User: The target is an ArpU family phage transcriptional regulator from Pediococcus: MAKYDEVARVLKQVPRLKRIAGKRLTDLRSPSPDGMPHGNGVEVDERIIGRLDAQKELENIMFCLSFLRDDYQQILLKKYMTADKQTDIAIAMDLGISDGTLYRWQSKALQEFKEAYYGY

The starting design is a 79-residue minibinder: MKEVRKVLRKALHELRQEFEDGMDSIKERVAKAFGADEDDPRAAAILAALEAIQNEYNRAHKAVYRAIRALDEEDEDDD

Modelled complex:
């Protein structure tokens, strides 16, 4: 039973949230060559709402992450929050720390993010 | 000091919830007044000002959060 599974799932949503939040109105429509915006209000409303919700949650996650020490932020970014997730060995080498230190810092990073994100 | 930090962190979290609810309410009212038309320059100006308020709040909130955490933070071992 992993203590931080819930908060790790929040962090793992970031690549998806970035894709949704980064889409333009034209990107949310047909990819056809005509690509021109249409006044389809119903479909546009739903896609705009989904993009704004993703942007808001992405901003919330990044804001809470900014409370952490820089080293802890890098661990969470590299391990959970990118589509090109790195192995623990690669992360430890990039940070210049041992595997044991990475494990301890990862646990502290997850705990601190949990406290920032949930308030407890 | 841990108990004080926990109490203050929870209060700060609750303050942020109130702020975000207010910001959401204002943004909804702007959207209803001008529709979802992002091209209206008056709506864009109001939303930009709201974003500036959001940025200032976020900066202040982070500073307070870090100050609360520093109450028993071990940034310097010999102090």
């Amino acid at each position: 039973m992993a203590k931080y599974d819930e908060v790790a799932r929040v962090l793992k949503q970031v690549p998806r949230l970035k894709r949704i939040a980064g889409k333009r109105l034209t990107d949310l429509r047909s990819p056809s060559p005509d690509g021109m915006p249409h006044g389809n209000g119903v479909e546009v409303d739903e896609r705009i709402i989904g993009r704004l919700d993703a942007q808001k949650e992405l901003e919330n996650i990044m804001f809470c992450l900014s409370f952490l020490r820089d080293d802890y932020q890098q661990i969470l970014l590299k391990k959970y929050m990118t589509a090109d997730k790195q192995t623990d060995i690669a992360i430890a080498m990039d940070l210049g720390i041992s595997d044991g230190t990475l494990y301890r810092w990862q646990s502290k990073a997850l705990q601190e993010f949990k406290e920032a994100y949930y308030g407890y | 000091m841990k108990e004080v930090r926990k109490v203050l962190r929870k209060a700060l979290h609750e303050l942020r919830q109130e702020f975000e609810d207010g910001m959401d309410s204002i943004k909804e009212r702007v959207a209803k007044a001008f529709g979802a038309d992002e091209d209206d320059p008056r709506a864009a100006a109001i939303l930009a000002a709201l974003e500036a308020i959001q940025n200032e709040y976020n900066r202040a909130h982070k500073a307070v959060y870090r100050a609360i955490r520093a109450l028993d933070e071990e940034d310097e071992d010999d102090d």

Where do they meet?

Advisor: The structures here are computed, and every verdict on binding is a prediction drawn from a modelled interface, not a measurement. Two binder helices lie against a mostly helical site. On the first, R9 and D24 form salt bridges with target E115 and K56, H13 meets target Y118 and G119, and R16 reaches target N60 and F63. On the second, N58, H61, K62 and Y65 cover the patch around target F63 and F67.

User: What does the first trial, R66F+R69M, do?

Advisor: Both arginines sit on the binder's second helix. R66 hydrogen-bonds to the backbone of target S66, while R69 bonds to the backbone of target F67 and pairs with target E112. The variant outperforms the start in silico and becomes the working design. F66 rests against target F67, M69 only grazes target E115, and binder K62 gains a hydrogen bond to target S66. Aromatic packing may repay the lost polar contacts, though neither swap is isolated.

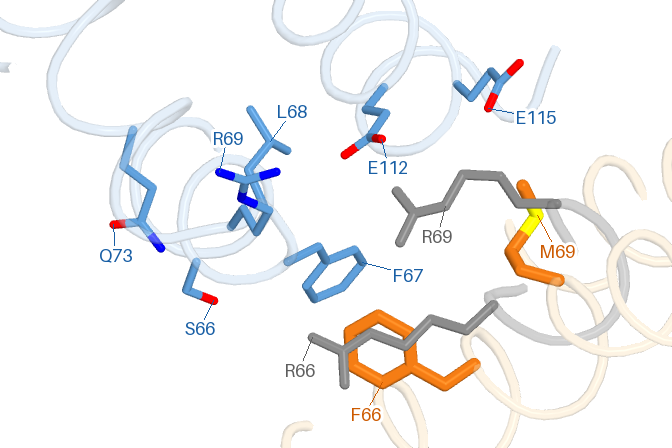
R66F+R69M near target S66, F67, E112 and E115, with old side chains gray, new ones orange and target residues blue. Here and below, any dashes link polar atoms that lie close in one sampled model; some don't hold up in repeat predictions, and the text doesn't count them.

User: What about M69Y?

Advisor: M69 has just that glancing contact with target E115. Tyrosine underperforms in silico, so methionine stays. Y69 merely brushes target E112, while binder R9 and Y65 lose their packing against target E115 and A116. The ring may disturb its neighbours without finding a place of its own.

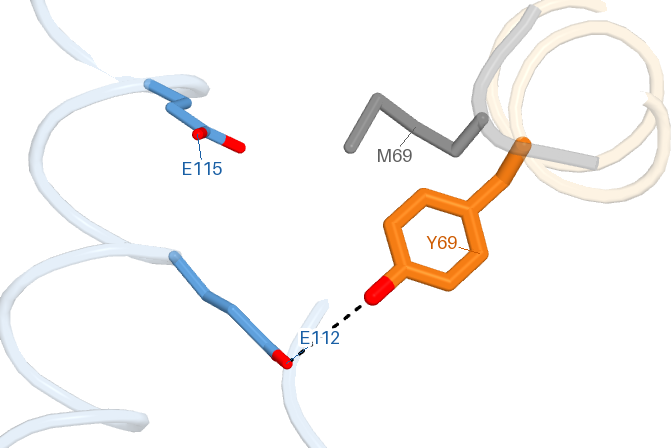
M69Y beside target E112 and E115.

User: And E28Y?

Advisor: E28, on the first helix, has no lasting contact with the target. This swap outperforms the working design by a wide margin in silico and is kept. Y28 hydrogen-bonds to target D45 and lies against target I48 and I49, and binder R16 gains a salt bridge to target E59. Covering the isoleucines probably helps, as may removing a negative charge near target D45.

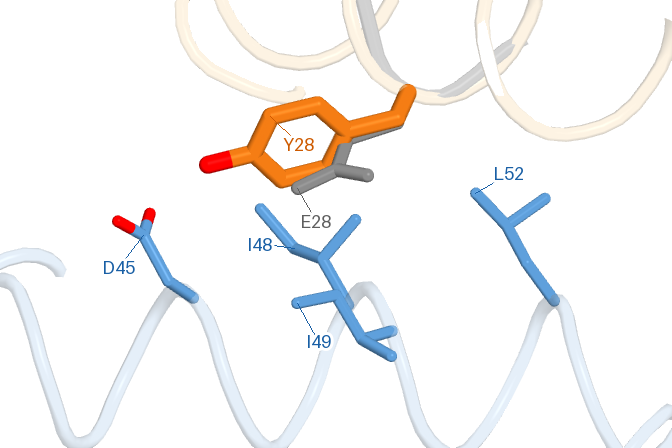
E28Y with target D45, I48, I49 and L52, the old binder laid onto the new pose.

User: How does R16M fare?

Advisor: Binder R16 now pairs with target E59, hydrogen-bonds to target N60 and leans on target F63. In silico, methionine underperforms and is dropped. It keeps only the F63 contact, and binder Q54 and N58 also let go of target E59. Arginine seems to suit this spot because its stem meets the ring while its tip serves the polar neighbours.

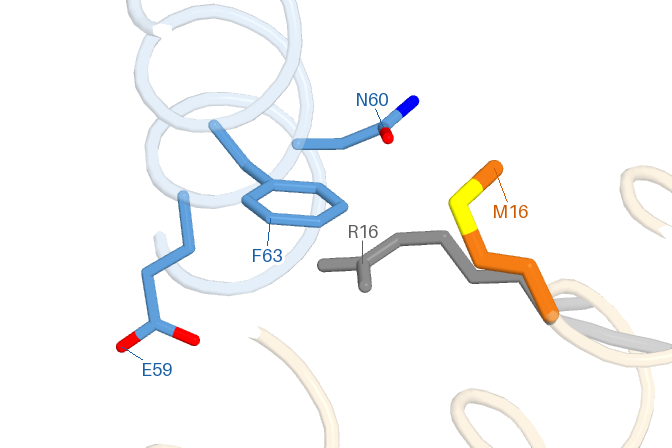
R16M with target E59, N60 and F63.

User: What happens with K10R?

Advisor: K10, on the first helix, skims target Y118, G119 and Y120. The two versions are about level in silico, and K10 stays. R10 hydrogen-bonds to the backbone of target Y118 and touches target Y120, but these added contacts at the chain's end bring no evident predicted gain.

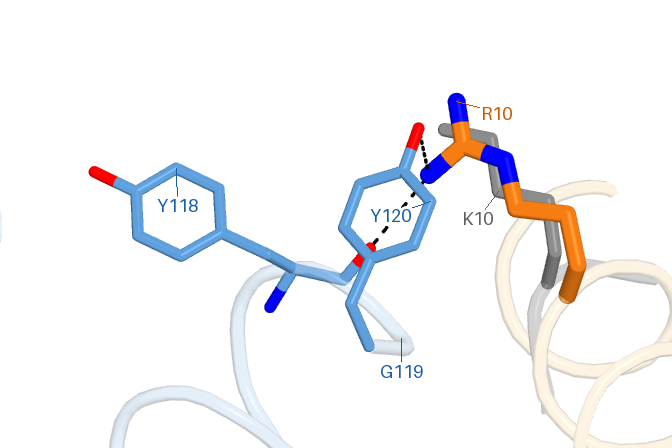
K10R beside target Y118, G119 and Y120.

User: And R9K+Q54Y?

Advisor: Binder R9 touches target G119 and bonds to its backbone, while Q54, on the second helix, rests on target E59. The pair heavily underperforms in silico and is discarded. K9 moves to target Y120, Y54 still meets target E59, and binder Y65 loses target A116. The missing backbone bond could matter, but so could the bulk of Y54.

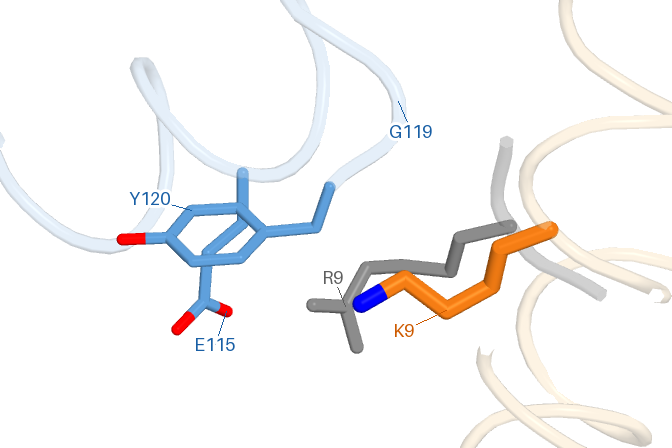
R9K with target E115, G119 and Y120.

User: What comes of K32I+E38I?

Advisor: K32, on the first helix, forms a salt bridge with target D45. E38, in the binder's loop, pairs with target R24 and R51 and bonds to the backbone of target L25. In silico this variant underperforms by a long way, so neither swap is kept. Neither isoleucine holds a steady contact, and the pose shifts. Losing the charge pairs probably loosens this end of the interface, though each swap's share is unknown.

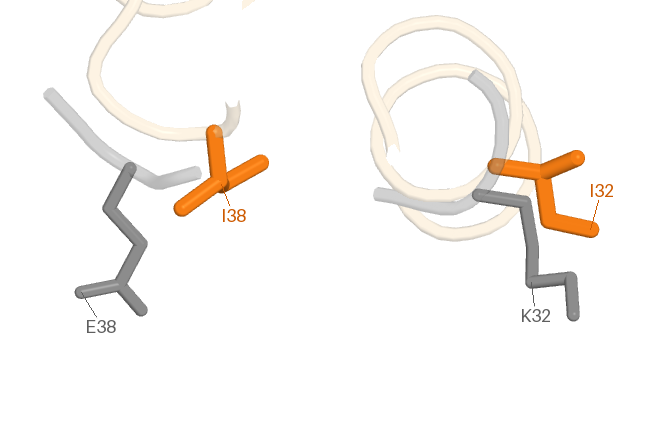
K32I+E38I, with the old binder laid onto the new pose.

User: How about E20Q+H61M?

Advisor: E20, on the first helix, touches target K56 and sits near the like charge of target E59. H61, on the second, contacts target F63. The result sharply underperforms in silico, leaving the working design unchanged. M61 still meets target F63, but Q20 disengages and binder D24 loses its bridge to target K56. Those losses may outweigh any relief from repulsion, or methionine may be a poorer fit than histidine.

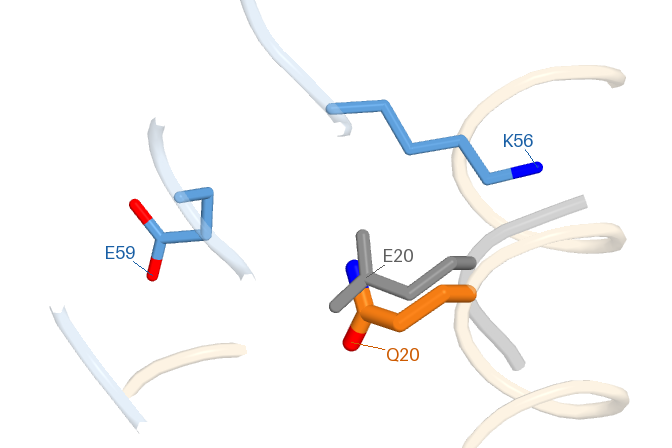
E20Q near target K56 and E59.

User: What does R16K+Y65E give?

Advisor: Binder R16 engages target E59, N60 and F63, and binder Y65 covers target F67 and A116. Together the swaps underperform severely in silico and are set aside. No reliable placement emerges, so new contacts cannot be described. A carboxylate on a nonpolar patch is plausibly costly, and lysine offers fewer hydrogen bonds than arginine.

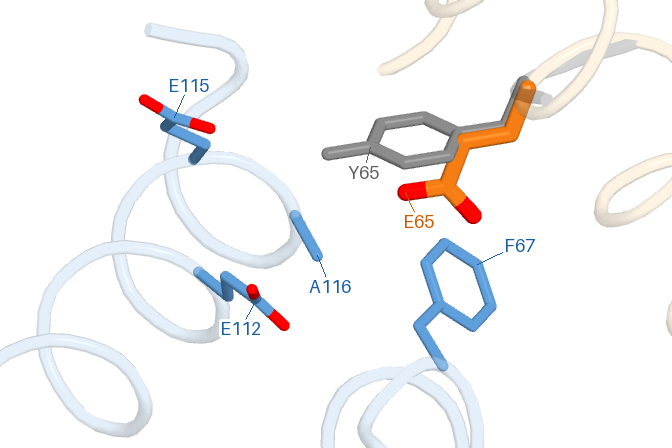
Y65E near target F67, E112, E115 and A116, the variant laid onto the earlier design's pose.

User: And A31L?

Advisor: A31, on the first helix, touches target I48. Leucine outperforms it in silico and joins the working design. L31 keeps that contact and also reaches target L25, which binder A36 gives up. The longer side chain likely fills the hydrophobic space between those target residues more fully.

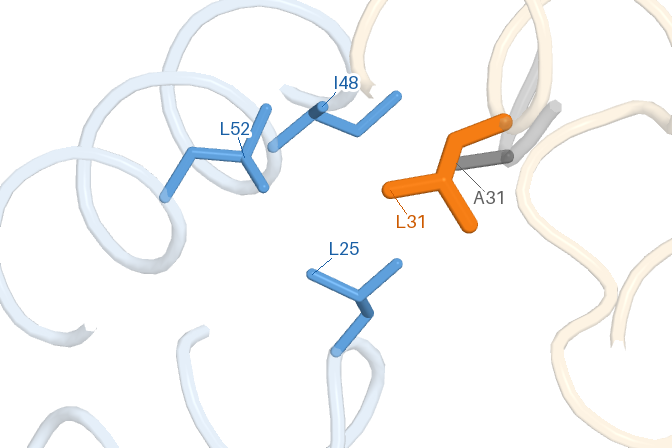
A31L with target L25, I48 and L52.

User: What about L31K at the same position?

Advisor: L31 sits against target L25 and I48. With lysine, the design underperforms drastically in silico, so leucine remains. The complex cannot be modelled with confidence, perhaps because a charge is poorly tolerated among these nonpolar side chains.

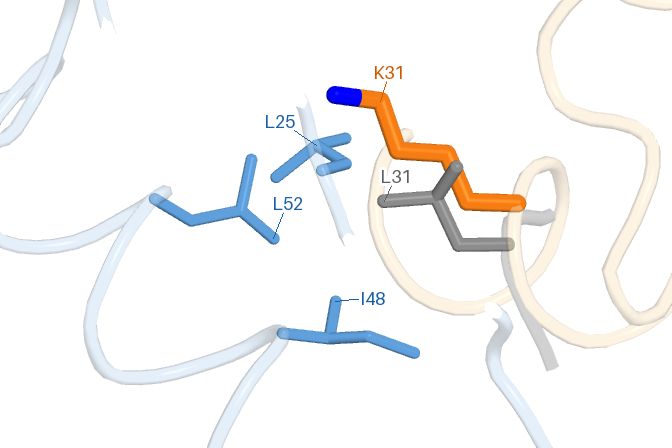
L31K with target L25, I48 and L52.

User: How does D39P do?

Advisor: D39, in the binder's loop, forms a salt bridge with target R24. Proline underperforms by a large margin in silico and is not adopted. P39 has no stable partner, and neighbouring E38 loses its packing and backbone bond with target L25. Proline removes a charge and probably also bends the loop out of its fit.

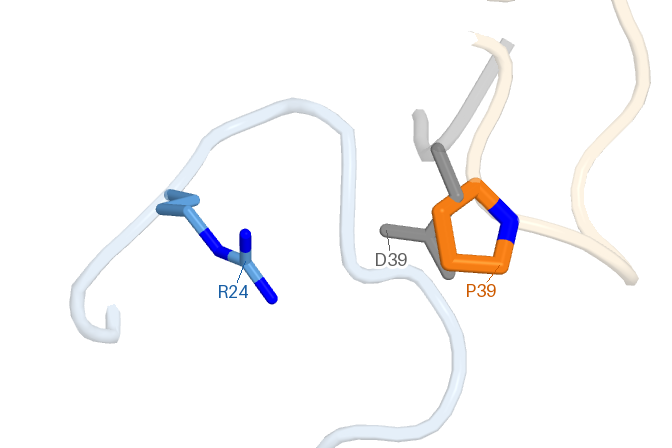
D39P beside target R24.

User: And Y28V+F66M?

Advisor: Binder Y28 contacts target D45, I48 and I49, and binder F66 contacts target F67. This combination underperforms in silico, and both aromatics stay. V28 touches target I48 and L52 without the bond to D45. M66 still meets target F67, but binder K62 loses its hydrogen bond to target S66. The loss of either ring could be responsible.

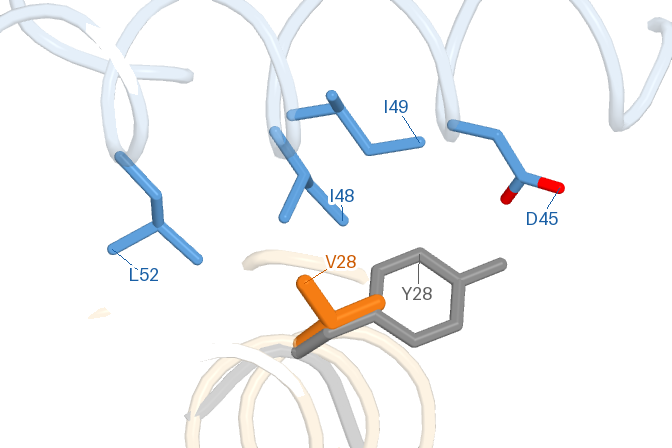
Y28V with target D45, I48, I49 and L52.

User: What does Y28R do alone?

Advisor: It replaces the same ring, with its bond to target D45 and its cover of I48 and I49. Arginine underperforms tyrosine in silico and is left out. R28 lies along target I49 and L52 and pairs with target D53, while binder H13, E20 and K27 lose contacts. The new salt bridge apparently does not make up for what is displaced.

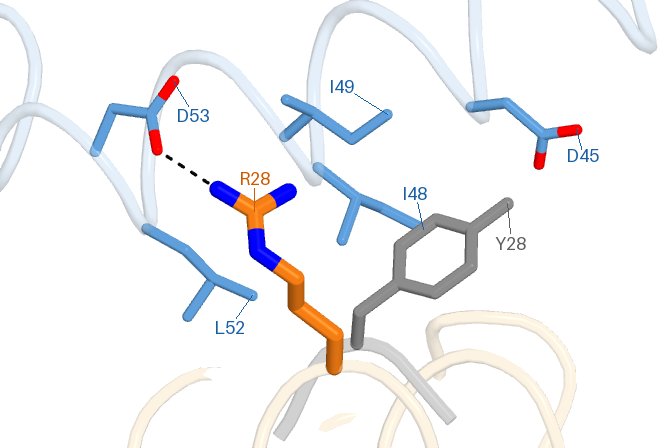
Y28R with target D45, I48, I49, L52 and D53.

User: What about R9W?

Advisor: In the working design, R9 rests against target G119. The swap underperforms in silico, so R9 is retained. W9 bonds to the backbone of target E115 and touches target A116 and G119, but binder Y65, F66 and D24 lose interactions with target A116, F67 and K56, respectively. The large ring may crowd the second helix away from its patch.

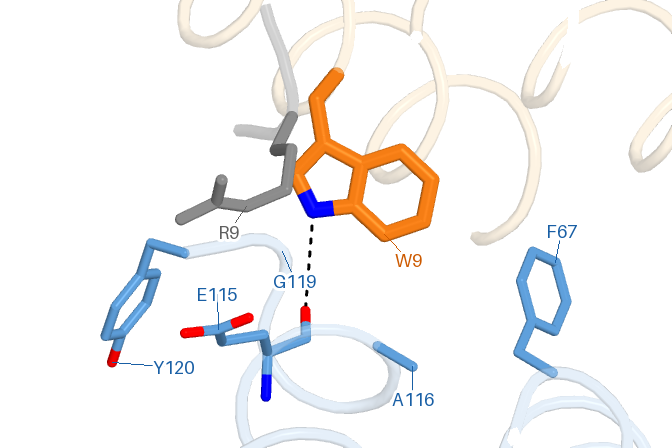
R9W with target F67, E115, A116, G119 and Y120.

User: How does E20L+D24V turn out?

Advisor: Both first-helix residues touch target K56, and D24 forms a salt bridge with it while lying near the like charge of target D53. In silico the pair outperforms the working design and is carried forward. L20 contacts target K56 and N60, and V24 contacts target L52 and K56. Nonpolar packing around the lysine's stem, with less acid near acid, may be worth more than the old bridge. The credit belongs to the pair.

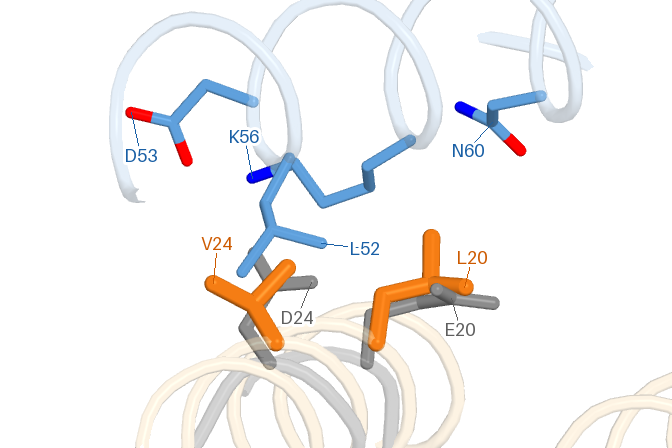
E20L+D24V with target L52, D53, K56 and N60.

User: And Y28S+K32L?

Advisor: Binder Y28 bonds to target D45 and covers target I48 and I49, while binder K32 pairs with the same aspartate. The outcome is roughly a tie in silico, and the working design stands. S28 makes only faint contact, while L32 settles against target D45 and I48. Leucine may replace some of the cover that tyrosine provides, though the swaps are not separated.

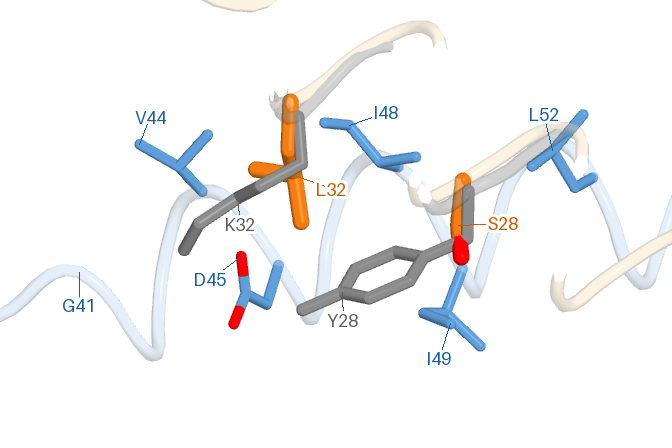
Y28S+K32L with target D45, I48, I49 and L52.

User: Which design is best overall?

Advisor: The one carrying E20L+D24V+E28Y+A31L+R66F+R69M, which far outperforms the start in silico and has a confidently predicted interface: MKEVRKVLRKALHELRQEFLDGMVSIKYRVLKAFGADEDDPRAAAILAALEAIQNEYNRAHKAVYFAIMALDEEDEDDD

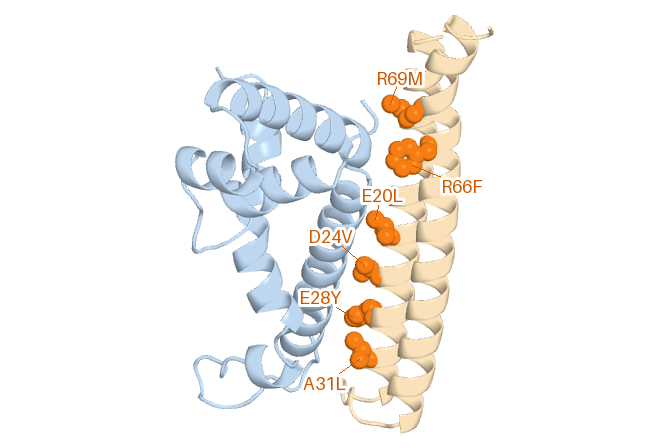
The final complex, with the target pale blue, the binder pale orange and side chains that differ from the start as orange spheres.

User: What does this target want from a binder?

Advisor: The predictions favor nonpolar cover in two places. On the binder's first helix, L20, V24, Y28 and L31 follow the target from N60 and K56 across L52, I49 and I48 to L25. Y28 and L31 each help as single swaps, although S28 with L32 does about as well as Y28 with K32. On the second helix, H61, Y65 and F66 set rings against target F63 and F67, with support only from combined swaps.

They also favor particular charges: binder R16 beside target E59, N60 and F63, R9 by target G119, and acidic loop residues at 38 and 39 facing target R24, with E38 also reaching target R51.

They disfavor lysine at binder position 31, glutamate or arginine at 28, proline at 39, large rings at 9 or 69 and, less certainly, an acid at 65. A new contact is most promising when the rest of the modelled interface stays largely in place.